Researcher: The target is the archaeal molybdenum cofactor biosynthesis protein MoaB.

Target sequence: MKSETSKLHKQQSSDDIECGLITLSDSRKSEKLDLSGKYIAEEIESRYTLKSRKLIPDEPKDLTDAIDDMISEGIDVILTNGGTGLDERDITVETVEALFEKKIDGFGELFRAKSFEEIGSAALLSRATAGVYKKTIIFSMPGSPNAVKTALGLIIDELPHFVHHVKK

Starting binder: SPAAAGAEGEPFTADDVQELRAEFRDFQRQYGLDDPELLEAYAAELEKLEGTKDYDAVRAVVMRAGEDMIKRVKALWEARQ

Folding the sequences together gives this model.
Amino acid sequence: MKSETSKLHKQQSSDDIECGLITLSDSRKSEKLDLSGKYIAEEIESRYTLKSRKLIPDEPKDLTDAIDDMISEGIDVILTNGGTGLDERDITVETVEALFEKKIDGFGELFRAKSFEEIGSAALLSRATAGVYKKTIIFSMPGSPNAVKTALGLIIDELPHFVHHVKK
Amino acid sequence: SPAAAGAEGEPFTADDVQELRAEFRDFQRQYGLDDPELLEAYAAELEKLEGTKDYDAVRAVVMRAGEDMIKRVKALWEARQ
């Protein structure tokens, strides 16, 4: 269809998007053991630009401050890992969802569908979320190395497309 | 830069093993798994890496631990019918 061809031309976007990475952990002292963060950083740098990387405690204010700082730096996509469980200390999902102007429900749904292949019905406990805040896309995922591999597999190739839709 | 080599050259320590052991424990608790033998088997593998600067080797052990714990979680939840 001719309208599909026009959409395809508009959907082609630059691979020069800038990303931010936030690891949430109360116990993590330095980036040397942030193995999940290192994996995410490597995947981003192979395709895009990692402009900022932060390691913060599981505190709502620290998370919102880090997000706002990254937005002020012109970051297009923020990826967070950690703090998505069901414990009282797990504040990531609630914190970012309170910020979202639009929620991307499909990310969490597909993450749990893929997790179901790996851990079966235990995937009921696996939380991930994504949304748009101040023209920036935020993807939040669990902090285990296996979980970040699953989450990135869903999104890494499509980041320019997502940014194009949000930034226009 | 010679000044930046120290950050990349930090050795893996016994304290780092304890930190990763706690993370294995937290993962197990999140999914209702209680398998201290599996946890300690991988902690012992990490102890053999104390002093290393090869963090790819450390990551490989952590990934294998995660894969094994995932299998145990899946089996545990399947048995709870």
């Amino acid at each position: 269809m001719k309208s599909e061809t026009s959409k395809l031309h508009k959907q082609q976007s630059s691979d020069d998007i800038e990303c931010g990475l936030i690891t949430l952990s109360d116990s993590r002292k330095s980036e040397k053991l942030d193995l999940s963060g290192k994996y995410i950083a490597e995947e981003i740098e192979s395709r895009y630009t990692l402009k900022s990387r932060k390691l913060i405690p599981d505190e709502p204010k620290d998370l919102t401050d880090a997000i706002d700082d990254m937005i002020s730096e012109g970051i297009d996509v923020i990826l967070t890992n950690g703090g998505t469980g069901l414990d009282e200390r797990d504040i990531t999902v609630e914190t970012v969802e309170a910020l979202f102007e639009k929620k991307i429900d499909g990310f969490g749904e597909l993450f749990r569908a893929k997790s179901f292949e790996e851990i079966g019905s235990a995937a009921l406990l696996s939380r991930a979320t994504a949304g748009v805040y101040k023209k920036t896309i935020i993807f939040s995922m669990p902090g285990s190395p296996n979980a970040v591999k699953t989450a990135l597999g869903l999104i890494i190739d499509e980041l320019p497309h997502f940014v194009h839709h949000v930034k226009k | 830069s010679p000044a930046a080599a120290g950050a990349e050259g930090e050795p893996f320590t016994a304290d780092d093993v304890q930190e990763l052991r706690a993370e294995f424990r937290d993962f197990q608790r999140q999914y209702g798994l209680d398998d201290p033998e599996l946890l300690e088997a991988y902690a012992a593998e990490l102890e053999k890496l104390e002093g290393t600067k090869d963090y790819d080797a450390v990551r490989a052990v952590v990934m294998r631990a995660g894969e094994d714990m995932i299998k145990r979680v899946k089996a545990l939840w399947e048995a709870r019918q």

Modeller: All structures and binding effects here are computed predictions, not experimental measurements.

Researcher: What do F12L and D16K do to the binder?

Modeller: They are predicted to weaken binding greatly. Originally, loop residue Phe12 rests against target Leu33, and Asp16 in helix 2 forms a salt bridge with target Lys32. The variant has no reliable pose, so I can only infer that facing lysine with lysine, shrinking the aromatic, or both, is costly. The starting binder remains the working design.

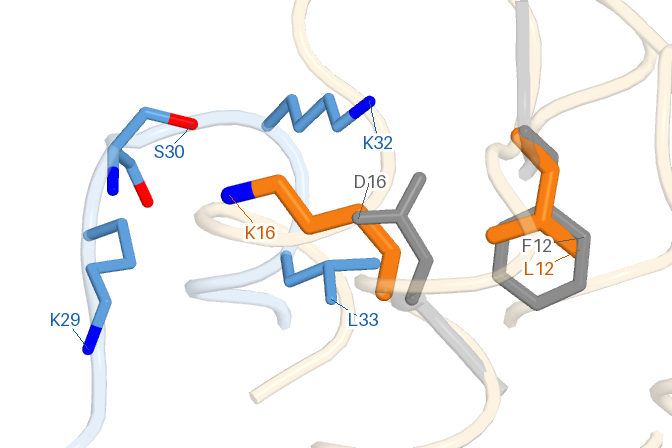
D16K and F12L, overlaid on the earlier pose near target Lys32 and Leu33, with old side chains gray, new ones orange and target residues blue. Dashes in these pictures mark polar contacts in a single prediction; the text follows the consensus of the predictions, so the two can differ.

Researcher: How about P36E, R59L and W77T?

Modeller: This variant outperforms the start in silico and becomes the working design. In helix 4, position 59 trades a salt bridge with target Glu42 for packing against Leu35, Lys38 and Tyr39, a plausible hydrophobic gain. Thr77 only grazes target Ile119, giving up tryptophan's contacts with Ser121, Ala122 and Leu125. Position 36 makes no lasting contact either way. No substitution can take sole credit.

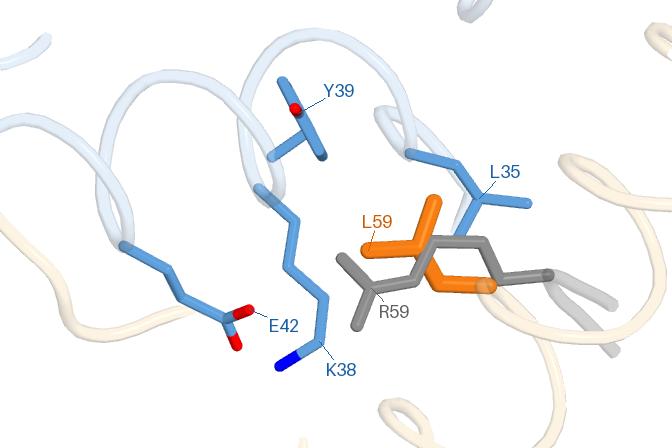
R59L beside target Leu35, Lys38, Tyr39 and Glu42.

Researcher: And A7H, E19L and E67R?

Modeller: Predicted binding is essentially unchanged, so the working design stays. His7 in helix 1 reaches target Ser30 as well as Lys32, while the binder's Glu19 and Glu67 lose their salt bridges to target Arg28 and Lys149. Either those bridges matter little or new contacts compensate.

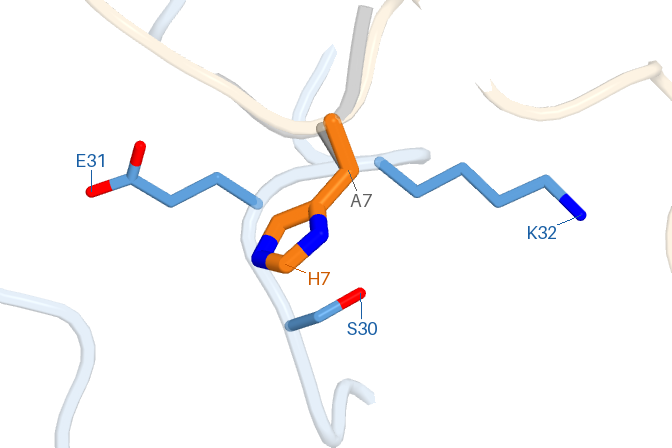
A7H beside target Ser30, Glu31 and Lys32.

Researcher: What happens with Y31L and D56A?

Modeller: The variant performs about equally in silico and is not kept. Leu31 in helix 2 retains target Ile119 but loses Ala122. Ala56 gives up a salt bridge with target Lys38 but also removes a negative charge near Glu42, effects that may cancel.

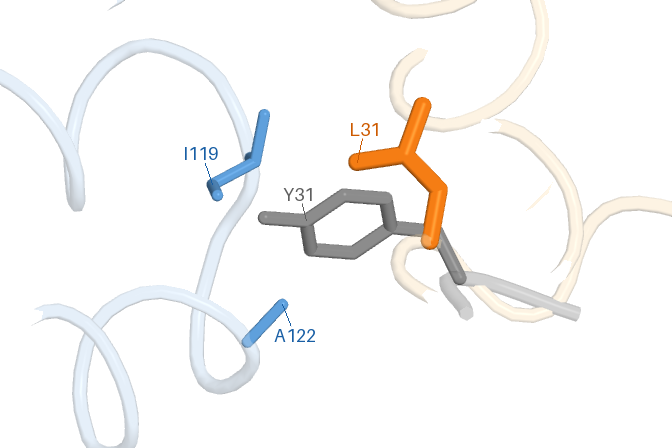
Y31L beside target Ile119 and Ala122.

Researcher: What about A7M with I70L?

Modeller: The pair is predicted to strengthen binding, and both carry forward. Alanine touched only target Lys32, whereas the longer, flexible Met7 lies along Ser30, Glu31 and Lys32. Leu70 in helix 4 keeps target Ile119 and Asn146 but releases Glu118. Binder Leu59 and Val62 also gain contact with target Pro145, so helix 4 may be seated better.

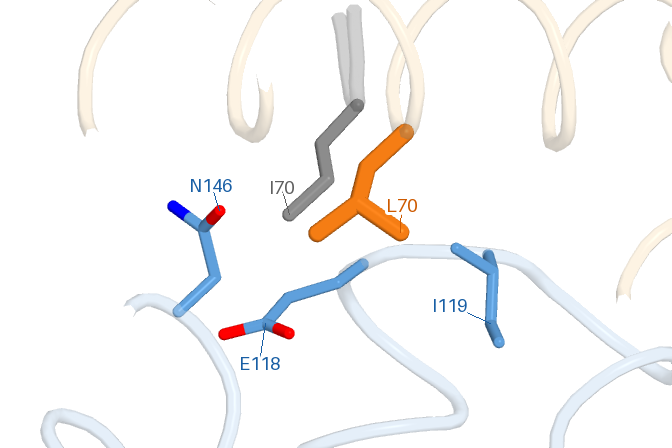
I70L beside target Glu118, Ile119 and Asn146.

Researcher: And L59Y with L70V?

Modeller: That variant is predicted to bind far more weakly, and is dropped. Tyr59 keeps target Leu35 and Tyr39 but loses Pro145, while Val70 regains Glu118. Binder Leu20 and Val58 both lose target Leu35, suggesting that the bulkier tyrosine may disturb neighbouring packing.

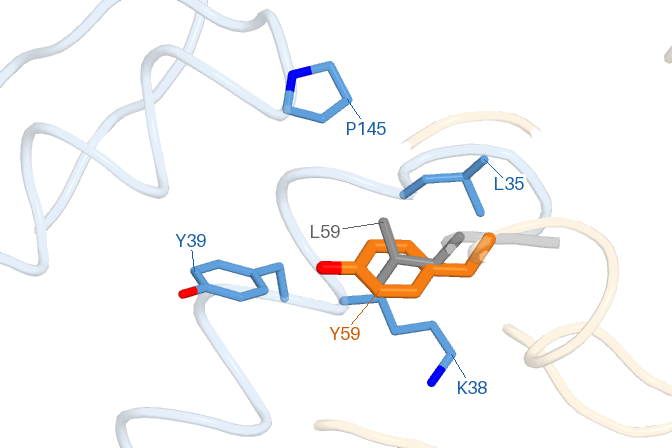
L59Y beside target Leu35, Lys38, Tyr39 and Pro145.

Researcher: How do A3Q and V58F fare?

Modeller: They underperform badly in silico and are discarded. Ala3 in helix 1 touched target Leu50, but glutamine finds no stable partner. Val58 in helix 4 sat against target Leu35, which phenylalanine scarcely reaches. The ring may not fit that space.

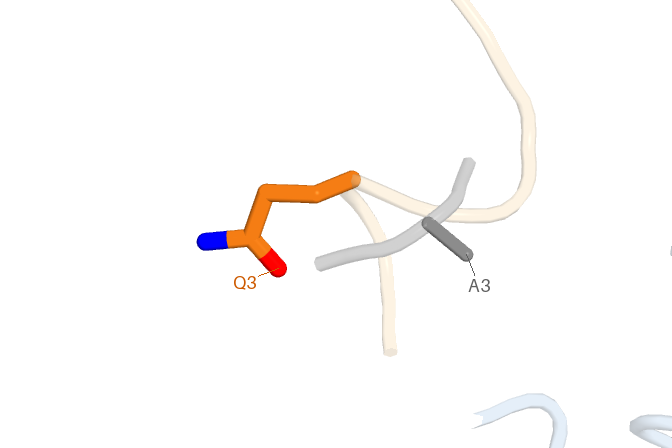
A3Q, with the old binder overlaid on the new pose and no target residue near enough to draw.

Researcher: What about M7H and D16H?

Modeller: Predicted binding weakens sharply, so neither stays. His7 loses methionine's contacts with target Ser30 through Lys32. His16 still touches target Lys32 and Leu33 but forms no salt bridge, and binder Pro11 loses its backbone hydrogen bond to Lys32. An earlier variant tolerated His7, which casts suspicion on losing Asp16, although that histidine replaced alanine.

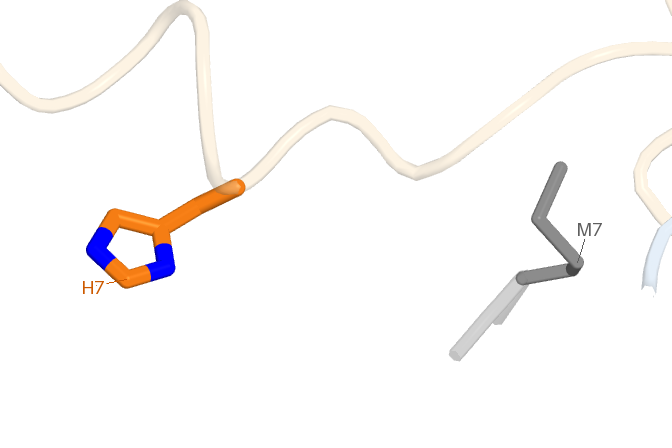
M7H, with the old binder overlaid on the new pose and no target residue near enough to draw.

Researcher: And G66D with L70F?

Modeller: This pair underperforms the working design in silico and is set aside. Gly66 in helix 4 hardly met target Asn146; aspartate hydrogen-bonds to its backbone and touches Pro145. Phe70 keeps leucine's partners. However, binder Leu59 loses target Pro145 and Met63 loses Asn146. Crowding, or the cost of partly burying a charge, might outweigh the new bond.

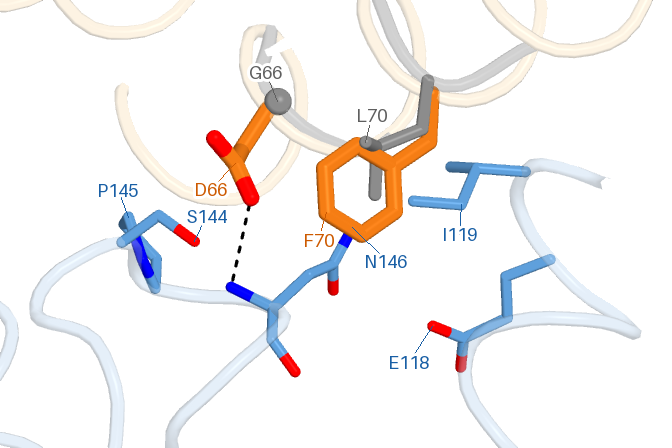
G66D and L70F beside target Ile119, Pro145 and Asn146.

Researcher: What do E19L and V73F do?

Modeller: They are predicted to weaken binding, and the working design stands. Leu19 keeps target Leu33 but cannot pair with Arg28. Phe73 in helix 4 adds target Ala122 to valine's Ile119 contact, yet neighbouring binder Lys74 loses its packing against Glu118 and Ile119. Since an earlier variant tolerated Leu19, the added bulk may be responsible.

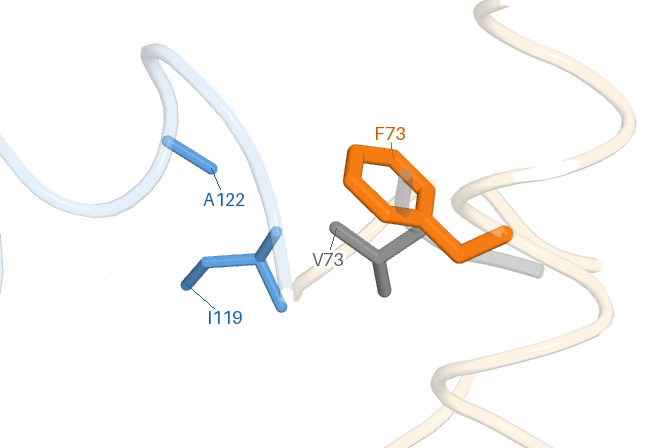
V73F beside target Ile119 and Ala122.

Researcher: How about F12L with L59K?

Modeller: Much weaker binding is predicted, so both are rejected. Leu12 only brushes target Leu33, where phenylalanine made firm contact. Lys59 forms a salt bridge with target Glu42 but abandons Leu35, Tyr39 and Pro145. The charge pair appears to be a poor substitute for hydrophobic packing.

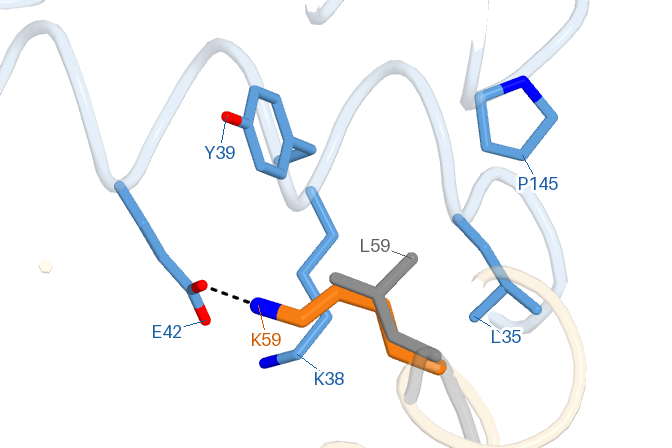
L59K beside target Leu35, Tyr39, Glu42 and Pro145.

Researcher: And S1R with L20W?

Modeller: The variant is predicted to bind more weakly and is not adopted. The binder's terminal serine skimmed target Glu45 and Leu50, while arginine holds neither. Leu20 in helix 2 nestled against target Leu33 and Leu35, but tryptophan makes no consistent contact, perhaps because it is too large.

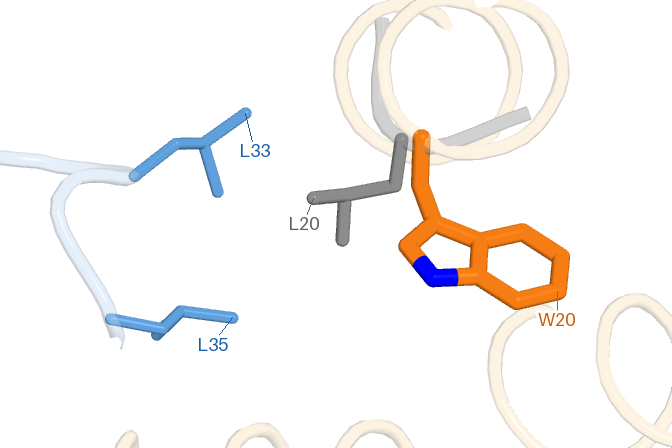
L20W beside target Leu33 and Leu35.

Researcher: What about L59E, L70R and K74M?

Modeller: Together they underperform in silico and are left behind. Glu59 exchanges hydrophobic packing for a salt bridge with target Lys38, placing its charge near Glu42. Arg70 keeps leucine's partners. Met74 adds contact with target Gly120 but cannot make lysine's hydrogen bond to the Glu117 backbone. As with Tyr59 and Lys59, binder Leu20 and Val58 lose target Leu35, which points to position 59.

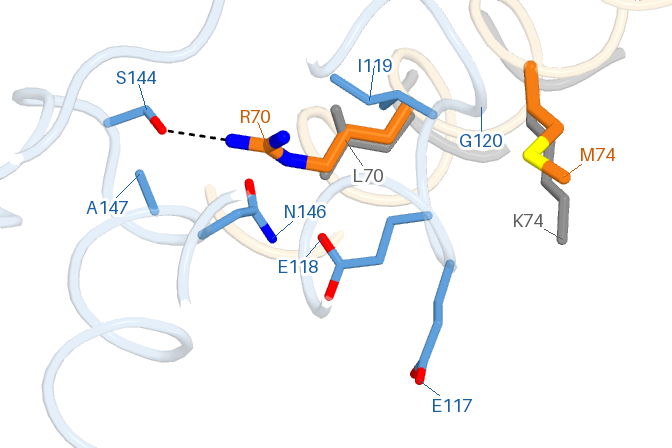
K74M and L70R beside target Glu117, Glu118, Ile119 and Asn146.

Researcher: And V62F with L70F?

Modeller: This variant is predicted to bind more tightly and becomes the working design. Phe62 in helix 4 keeps target Leu35 and Pro145 and adds Ser36. Phe70 adds target Glu118 to Ile119 and Asn146. Binder Phe27 gains target Gly143 and Pro145, and Tyr31 hydrogen-bonds to Ser144, though Leu59 releases Pro145. The rings plausibly fill space around this target loop. Phe70 underperformed alongside Asp66, so its value may depend on its neighbours.

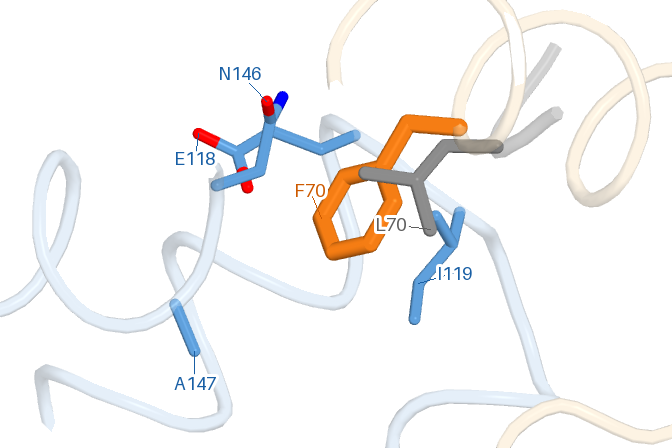
L70F beside target Glu118, Ile119 and Asn146.

Researcher: What do M63L and K74H change?

Modeller: Predicted binding holds about level, and neither is kept. In helix 4, Leu63 retains target Tyr39 and Lys149 but loses Pro145. His74 still touches target Glu118 and Ile119, without the hydrogen bond to Glu117. Those lost contacts seem dispensable here.

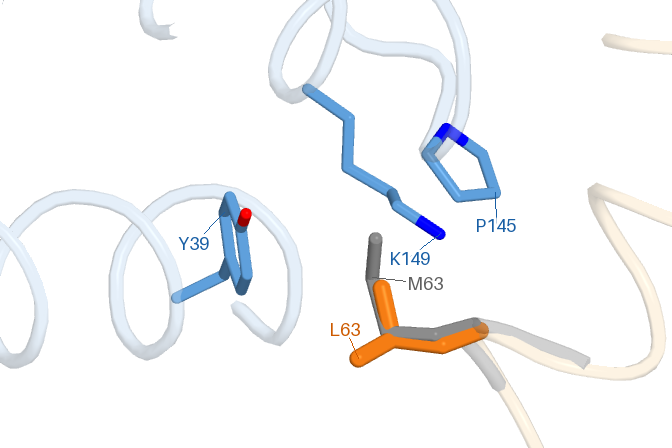
M63L beside target Tyr39, Pro145 and Lys149.

Researcher: Which design is best overall?

Modeller: The one carrying A7M, P36E, R59L, V62F, I70F and W77T, which far outperforms the start in silico and has a confidently predicted interface.

Final sequence: SPAAAGMEGEPFTADDVQELRAEFRDFQRQYGLDDEELLEAYAAELEKLEGTKDYDAVLAVFMRAGEDMFKRVKALTEARQ

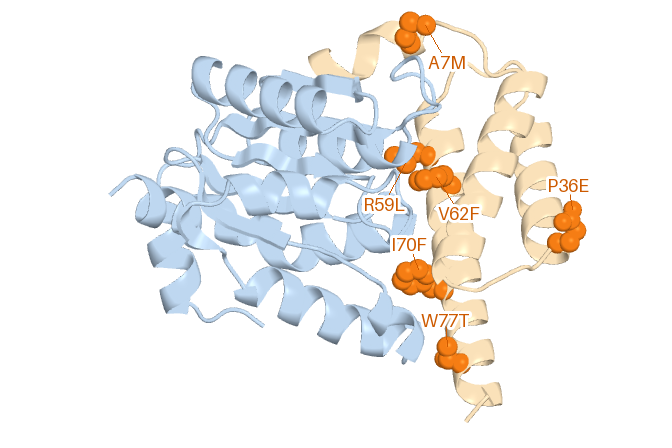
The final complex, with the target pale blue, the binder pale orange and side chains differing from the start as orange spheres.

Researcher: What does this target want from a binder?

Modeller: The predictions favor fitted hydrophobic packing, though the substitutions came in groups and individual roles are inferred. Binder Leu20, Val58, Leu59 and Phe62 surround target Leu35, while Phe27 and Phe62 cover Pro145, and Phe70 meets Ile119 and Asn146. At target Lys32 and Leu33, the favored partners are a long, flexible Met7, an aromatic Phe12 and an acidic Asp16.

The predictions disfavor charge or tyrosine at binder position 59, large rings at 20, 58 and 73, aspartate at 66, and replacing Phe12 or Asp16. An extra salt bridge or hydrogen bond is not expected to help when it costs the surrounding packing.